A phenylalanine on a loop of the target lay among side chains from both the heavy and light chains of an antibody Fv, with two lysines following it and a nonpolar helical surface nearby. The target was a transmembrane regulator from Salmonella enterica, possibly just one domain of it. Nothing here was measured: every structure and every effect on binding is a prediction.

Target sequence: MTLSCAGESITISESERSLLIAFHEGLFKKDDLINYVWGRKGVVVSDASYYKLINQLRGSFDKIGLKGRLL

Starting antibody: VH: EVQLVESGGGVVQPGRSLRLSCAASGFTVSAYWMHWVRQAPGKGPEWVAVIDPFLGLVHSADSVKGRFTISRDNSFNTLYLQMNSLGPEDTAVYYCARGILLEAPDEFIVIFDFWGQGTLVTVSS VL: QSVLTQPPSVSGAPGQRVTISCTGSSSNIGGGDAVHWYQQLPGRAPKLLIFDNNKRASGVPDRFSGSKSGTSASLAITGLQTEDEAYYYCQSQDDSLRGWVFGGGTKVTVL

In silico complex, binder last:
């Protein structure tokens, strides 16, 4: 999975990609995002998994120069 | 300095097509949530369409779905709105707007932090 | 037919307080979605005023404040000044429409 901006690219996880697709689908609330990324696949996770995923995504944005777009 | 300048508005007959452009400067269009928002005379704004900065996926309001297509050209730093099958209900000032995604504890929020001046589209027979 | 309901107009004398209501439904404000406010001066583009219910955008004076409760939000302007005469729009996210929704706008008139 590749995230690109201004000629920069990085590999992102399947969960990170699912989160970005969820934003496109108009899902922005934690419980909806947890359901989209994990719940609809039959996987039950804690809120800690959600916050870890957000931290991973923020790190990915920082690497390609999108820092500040998740403020 | 951030600028958004819309163009391509005009008077068209019902059933016709029109393409709007939004020239951006001071930032890179592909790095932001970019939107079209319209405002009919005497009414509040209505969100029309968005293109996301992550995957370039598009989403539009039900009122225009299948008729309007948002797109961008990164080489010219420009956002577009292709409007087909126009009717009188589409008469409005059309704004392009820059969106930013904010993180909150239990959600994300998209806000429209900068708007262009708008371009008027009148659909009249 | 705006998704969020605002009064069409409010008025006040200089120095007074005015409030603008914004009423939604369980699919937007009542479902916990944040409310944002925009100011539109005559002949100008809308400008972000308040975001995330009660946070002021950069350069916005503290006489502007926002709040949210239940299915409604409110914008308050204290110390009303002549330059505050404008249209004000609320905006939120709507869970059912999977998109962004606005109020019909409120004209503030300074007497």
């Amino acid at each position: 999975m590749t995230l690109s901006c201004a000629g920069e690219s990085i590999t992102i996880s399947e969960s990170e990609r699912s989160l970005l697709i969820a934003f496109h689908e108009g899902l922005f609330k934690k419980d909806d995002l947890i359901n989209y990324v994990w719940g609809r696949k039959g996987v039950v996770v804690s809120d800690a998994s959600y916050y870890k995923l957000i931290n991973q995504l923020r790190g990915s944005f920082d690497k390609i120069g999108l820092k500040g777009r998740l403020l | 300095e951030v600028q958004l300048v819309e163009s391509g508005g005009g008077v068209v007959q019902p059933g016709r097509s029109l393409r709007l452009s939004c020239a951006a400067s001071g930032f890179t269009v592909s790095a932001y949530w970019m939107h079209w928002v319209r405002q009919a005379p005497g009414k509040g704004p209505e969100w029309v369409a968005v293109i996301d900065p992550f995957l370039g996926l598009v989403h539009s309001a039900d009122s225009v779905k299948g008729r309007f297509t948002i797109s961008r050209d990164n080489s010219f730093n420009t956002l577009y709105l292709q409007m087909n099958s126009l009717g009188p209900e589409d008469t409005a000032v059309y704004y392009c707007a820059r969106g930013i995604l904010l993180e909150a504890p239990d959600e994300f929020i998209v806000i429209f932090d900068f708007w262009g001046q708008g371009t008027l589209v009148t659909v009249s027979s | 037919q705006s998704v969020l309901t605002q009064p069409p107009s409010v008025s006040g004398a200089p120095g007074q307080r005015v409030t603008i209501s914004c009423t939604g439904s369980s699919s937007n404000i009542g479902g916990g979605d944040a409310v944002h406010w925009y100011q539109q001066l005559p002949g100008r583009a809308p400008k972000l005023l308040i975001f995330d219910n009660n946070k002021r955008a950069s350069g916005v004076p503290d006489r502007f404040s926002g709040s949210k409760s239940g299915t409604s939000a409110s914008l308050a302007i204290t110390g009303l000044q002549t330059e505050d005469e404008a249209y004000y729009y609320c905006q939120s996210q709507d869970d059912s429409l999977r998109g962004w929704v606005f109020g019909g706008g409120t004209k503030v008139t300074v007497l």

Residues are numbered sequentially along each chain, without an antibody numbering scheme. Each design was built on the baseline, the best sequence up to that point.

The first design changed heavy-chain Y to K at position 32 and F to P at position 108. Y32, in CDR-H1, had rested against target R69. F108, in CDR-H3, had nestled among target F23, F28, L33, I54 and L70, with a backbone hydrogen bond to F28. Predicted binding was greatly reduced, and the model could not place the antibody reliably. Proline lacks both an aromatic ring and a backbone NH, while lysine would put a positive charge near an arginine, so either edit could have been responsible.

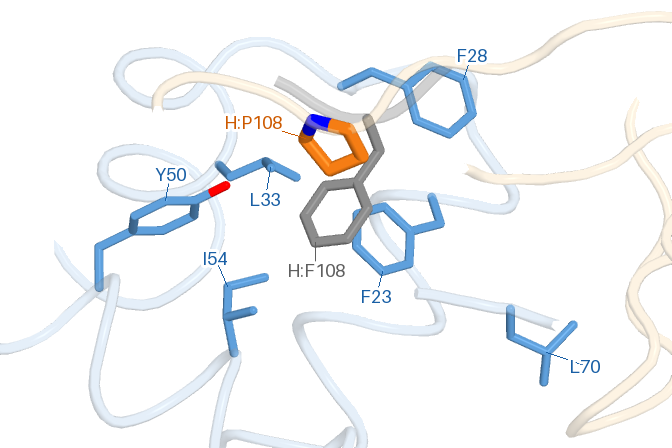
Heavy-chain F to P at position 108 near target F23, F28, L33, I54 and L70, with the old side chain gray, the new one orange and target residues blue. Each close-up shows one of several predicted models, with close polar atoms joined by dashes; a bond that most other predictions lack is treated as absent in the text.

Next came V to T at heavy-chain position 58 in CDR-H2, where the valine backbone had hydrogen-bonded to target H24. The edit was predicted to be neutral. Threonine kept the bond, as might be expected of a main-chain contact.

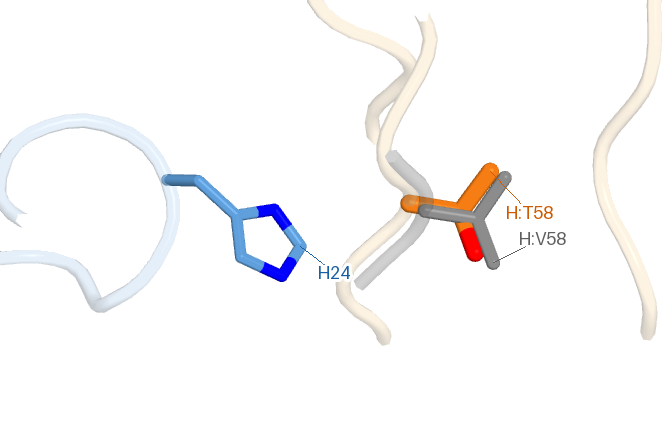
Heavy-chain V to T at position 58, beside target H24.

In CDR-H3, V to A at heavy-chain position 110 shortened a side chain that had leaned on target F28. The modelled interface deteriorated. Alanine still reached F28, but heavy-chain W33 lost contact with that ring, and light-chain D95 came close to the like-charged target D32. A lone methyl group probably supported the packing around F28 less well.

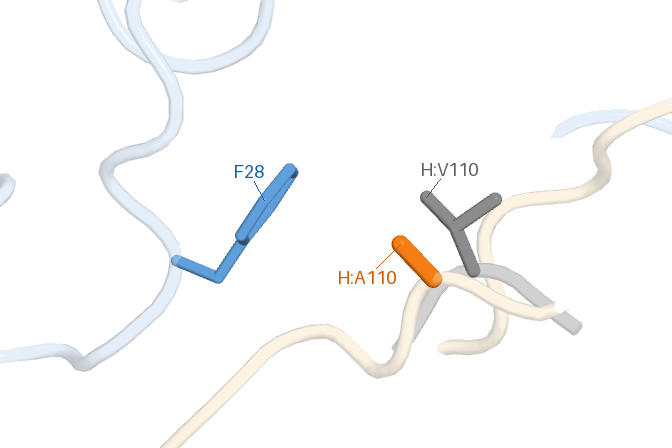
Heavy-chain V to A at position 110, beside target F28.

Another design paired heavy-chain V to T at position 58, the residue bonded to target H24, with E to P at heavy-chain position 103. E103 had formed a salt bridge with target R58 and a backbone hydrogen bond with L71. Predicted binding was unchanged. T58 now only grazed H24, and P103 lay against L71 without either polar bond. Those bonds seemed dispensable, or the new nonpolar contact made up for them.

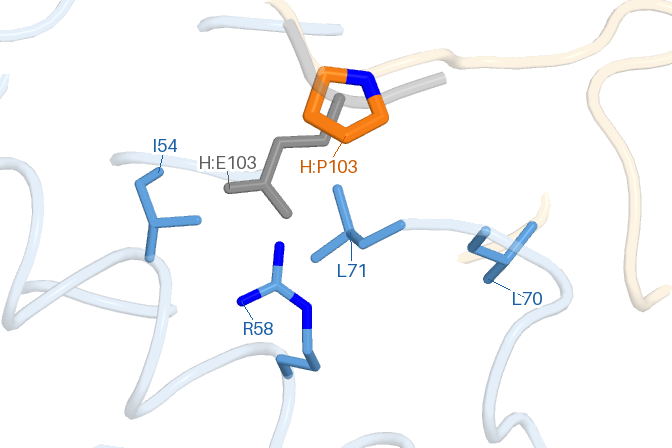
Heavy-chain E to P at position 103, with target I54, R58, L70 and L71.

Heavy-chain W to F at position 33 was combined with light-chain R to D at position 98. W33 had contacted target F23 and F28, while R98, in CDR-L3, had touched target G26 and hydrogen-bonded to the backbone of E25. The pair was predicted to diminish binding. F33 made no lasting contact, and D98 hardly reached E25. The smaller ring may have fallen short, or the aspartate may have been repelled by the glutamate.

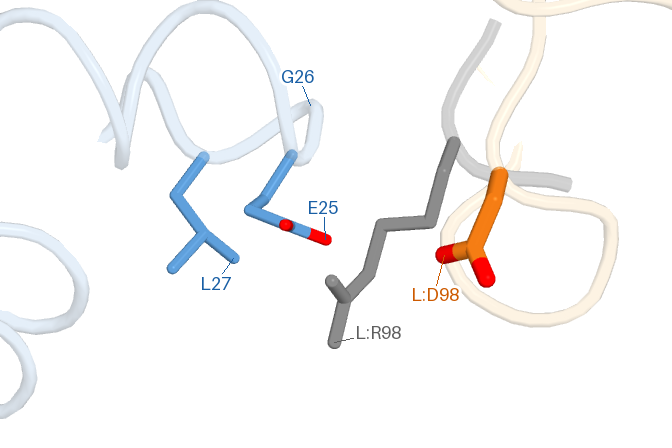
Light-chain R to D at position 98, with target E25, G26 and L27.

L to Q at heavy-chain position 101 replaced a CDR-H3 leucine that had sat against target F23, F28 and L70. This was predicted to be deleterious. Glutamine kept L70 but traded the phenylalanines for R69, suggesting that a polar amide was a poor partner for the aromatic patch.

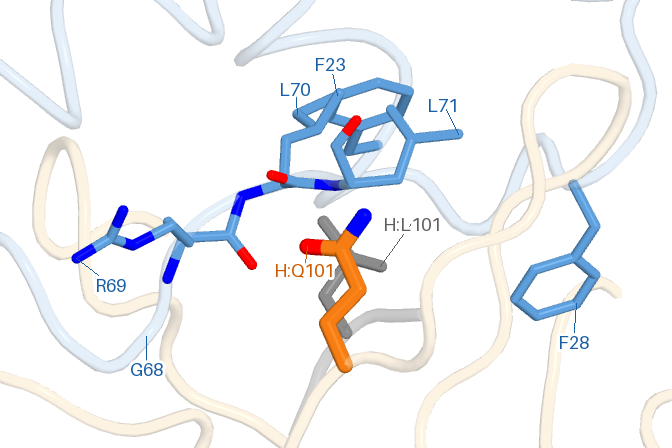
Heavy-chain L to Q at position 101, with target F23, F28, R69 and L70.

Heavy-chain position 58, with its backbone bond to target H24, was then changed from V to F. Predicted binding stayed about the same, and the phenylalanine merely brushed H24. With valine, threonine and phenylalanine faring alike, this side chain appeared to matter little.

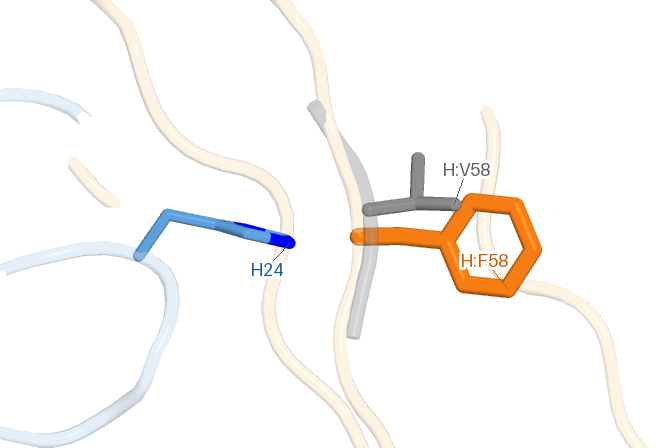
Heavy-chain V to F at position 58, beside target H24.

The following design made heavy-chain D to Q at position 106 and light-chain R to L at position 98. D106 had held target K30 through a salt bridge, close contact and a backbone bond, and had hydrogen-bonded to Y51. R98 had engaged target E25 and G26. The modelled interface held level. Q106 kept the backbone bond and hydrogen-bonded to K30, while L98 only skimmed its neighbours. Neither charge seemed essential, at least when both were removed together.

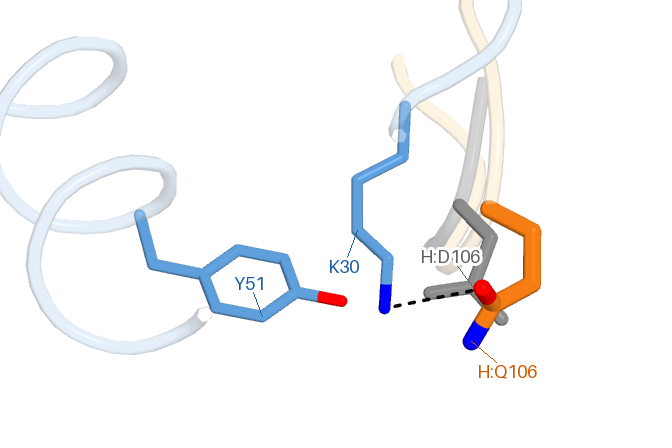
Heavy-chain D to Q at position 106, with target K30 and Y51.

Heavy-chain L to V at position 57 came with light-chain G to A at position 32. L57 had lain against target H24, and G32, in CDR-L1, had only a faint contact with target K29. Predicted binding was reduced. Both new residues kept much the same contacts, which left the result unexplained.

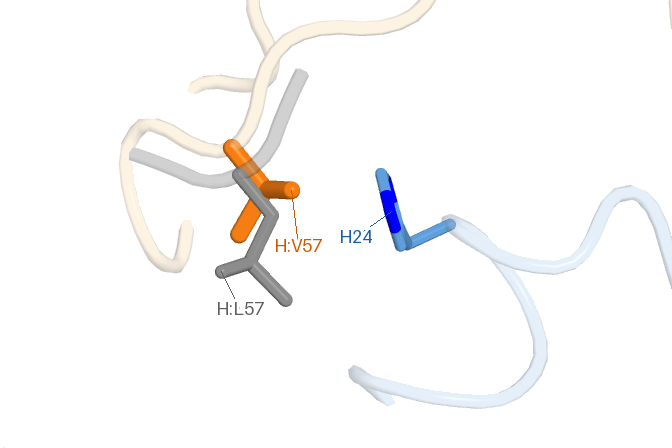
Heavy-chain L to V at position 57, beside target H24.

Heavy-chain S to E at position 30 was tried with light-chain Q to Y at position 93. S30 had no persistent target contact, whereas Q93, in CDR-L3, had touched target F28. Together they were predicted to boost binding, and this design became the baseline. Y93 covered target G26 as well as F28, and E30 lay at the fringe of target S4 and C5. Heavy-chain D52 also met target H24, and light-chain R98 gained a salt bridge to E25. An aromatic ring beside F28 was a plausible cause, although neither edit was tested alone.

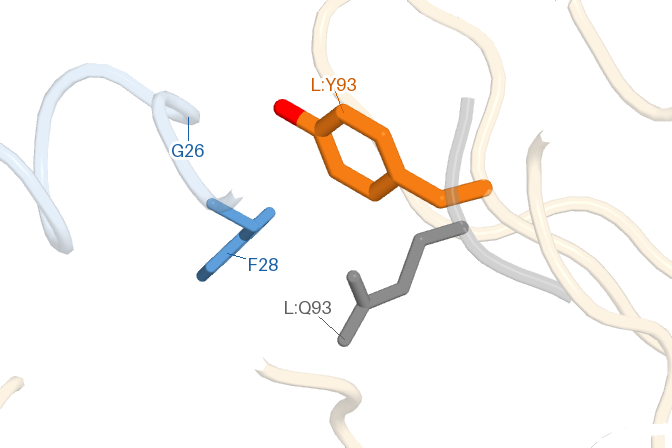
Light-chain Q to Y at position 93, with target G26 and F28.

On this baseline, E to S at heavy-chain position 107 altered a CDR-H3 residue that had rested on target K29. The modelled interface improved, and the serine was carried forward. It still touched K29, while heavy-chain W33 regained target F28 and the backbone of heavy-chain P105 bonded to target Y51. The glutamate had formed no salt bridge despite the nearby lysine, so removing its charge may have let the loop settle better.

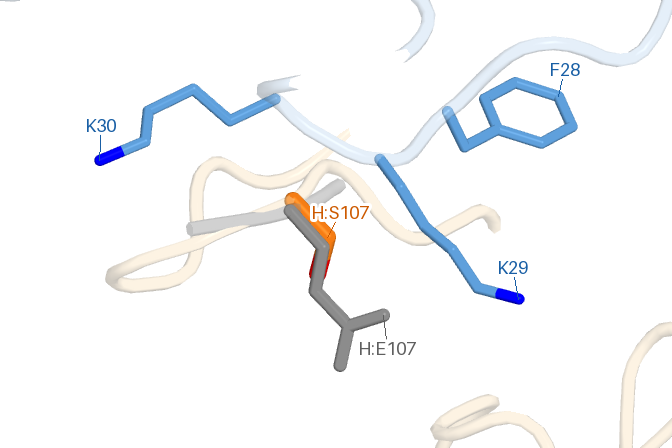
Heavy-chain E to S at position 107, with target F28, K29 and K30.

Heavy-chain P to G at position 105 was then joined to light-chain D to Y at position 95. P105 had made that backbone bond to target Y51, and D95 a salt bridge with target K29. The combination was predicted to be neutral. Neither new residue held on to the target, and light-chain D33 also lost its bridge to K29. New backbone bonds, from heavy-chain A31 to target R69 and heavy-chain D106 to target Y50, may have compensated.

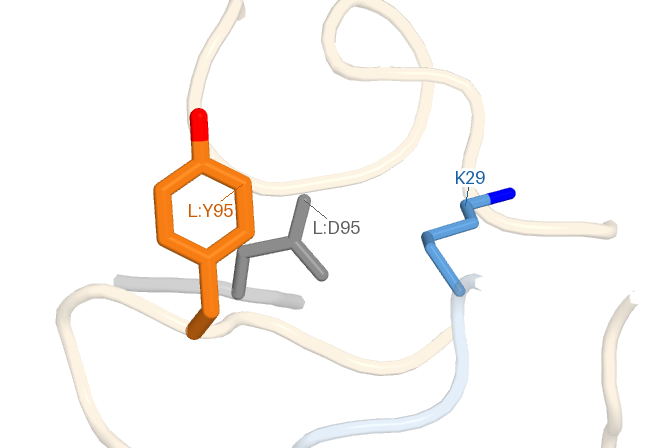
Light-chain D to Y at position 95, beside target K29.

A further design changed heavy-chain V to P at position 110, against target F28, and light-chain D to N at position 95, the salt-bridge partner of target K29. Predicted binding was improved, and both edits entered the baseline. P110 stayed on F28, while N95 lightly touched target G26 and K29. Heavy-chain W33 and F108 and light-chain W100 lost their packing with F28, so the contacts did not account for the gain. Proline may have stiffened the loop while retaining more bulk than alanine, but the credit could not be assigned to either edit.

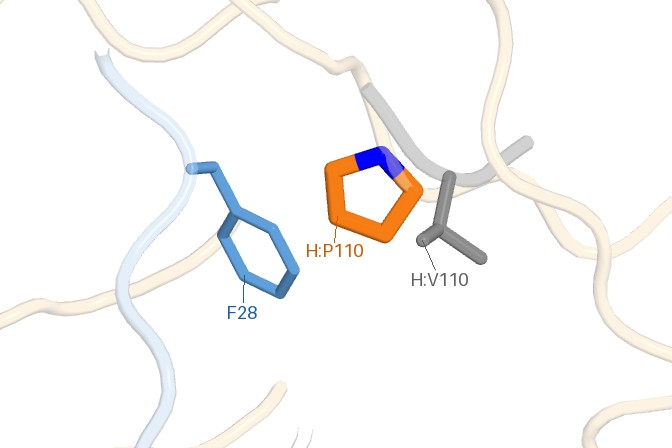
Heavy-chain V to P at position 110, beside target F28.

Heavy-chain position 107 was next changed from S to N. In this baseline the serine only grazed target F28, K29, K30 and Y50. Predicted binding was unchanged, so serine stayed. Asparagine made firmer contact with K29, which apparently added little.

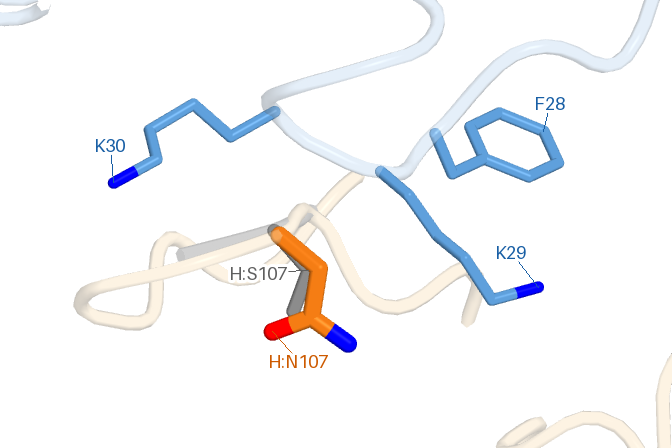
Heavy-chain S to N at position 107, with target F28, K29 and K30.

The same loosely engaged serine was also replaced by a longer nonpolar residue, S to M at heavy-chain position 107. This too was predicted to be neutral, and the baseline stood. Methionine lay along target K29. Uncharged residues of different sizes had fared alike, suggesting that the earlier gain came from losing the glutamate rather than from serine's small size.

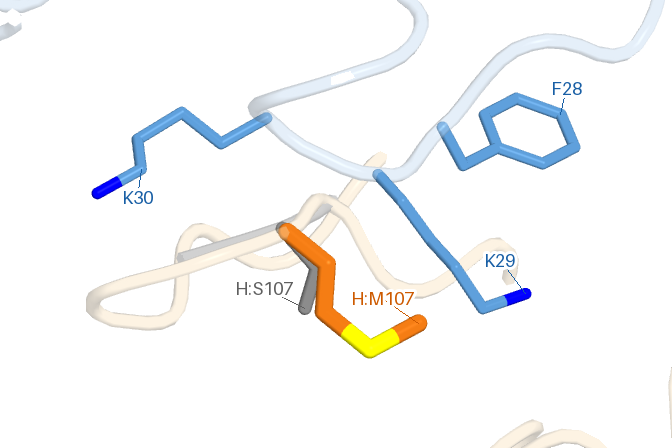
Heavy-chain S to M at position 107, with target F28, K29 and K30.

The best design overall carried heavy-chain E30, S107 and P110 with light-chain Y93 and N95. Its predicted binding was greatly improved over the start, and its interface was modelled with confidence.

Final antibody: VH: EVQLVESGGGVVQPGRSLRLSCAASGFTVEAYWMHWVRQAPGKGPEWVAVIDPFLGLVHSADSVKGRFTISRDNSFNTLYLQMNSLGPEDTAVYYCARGILLEAPDSFIPIFDFWGQGTLVTVSS VL: QSVLTQPPSVSGAPGQRVTISCTGSSSNIGGGDAVHWYQQLPGRAPKLLIFDNNKRASGVPDRFSGSKSGTSASLAITGLQTEDEAYYYCQSYDNSLRGWVFGGGTKVTVL

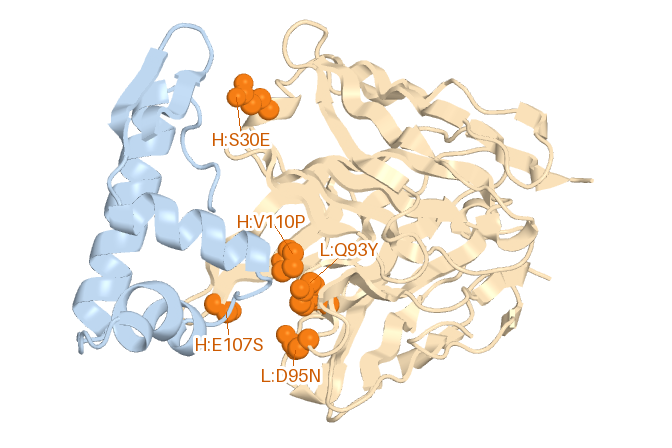
The final complex, with the target pale blue, the antibody pale orange and side chains that differ from the start as orange spheres.

For this target, the predictions favored nonpolar cover of F23, F28 and their neighbours. The best design supplied it through heavy-chain W33, L101, F108 and P110 and light-chain Y93, while heavy-chain F54 and L55 covered the adjoining surface around target L20 and F61. Glutamine at heavy-chain 101 and alanine at 110 were disfavored on their own. More tentatively, since they came in pairs, the predictions argued against heavy-chain K32 with P108, heavy-chain F33 with light-chain D98, and heavy-chain V57 with light-chain A32.

The polar rim was more forgiving. An uncharged residue was favored at heavy-chain 107, heavy-chain 58 accepted varied side chains, and salt bridges to target K29, K30 and R58 could each be given up in some design without a predicted penalty. The predictions placed more value on a well-covered aromatic patch than on pairing every charge around it.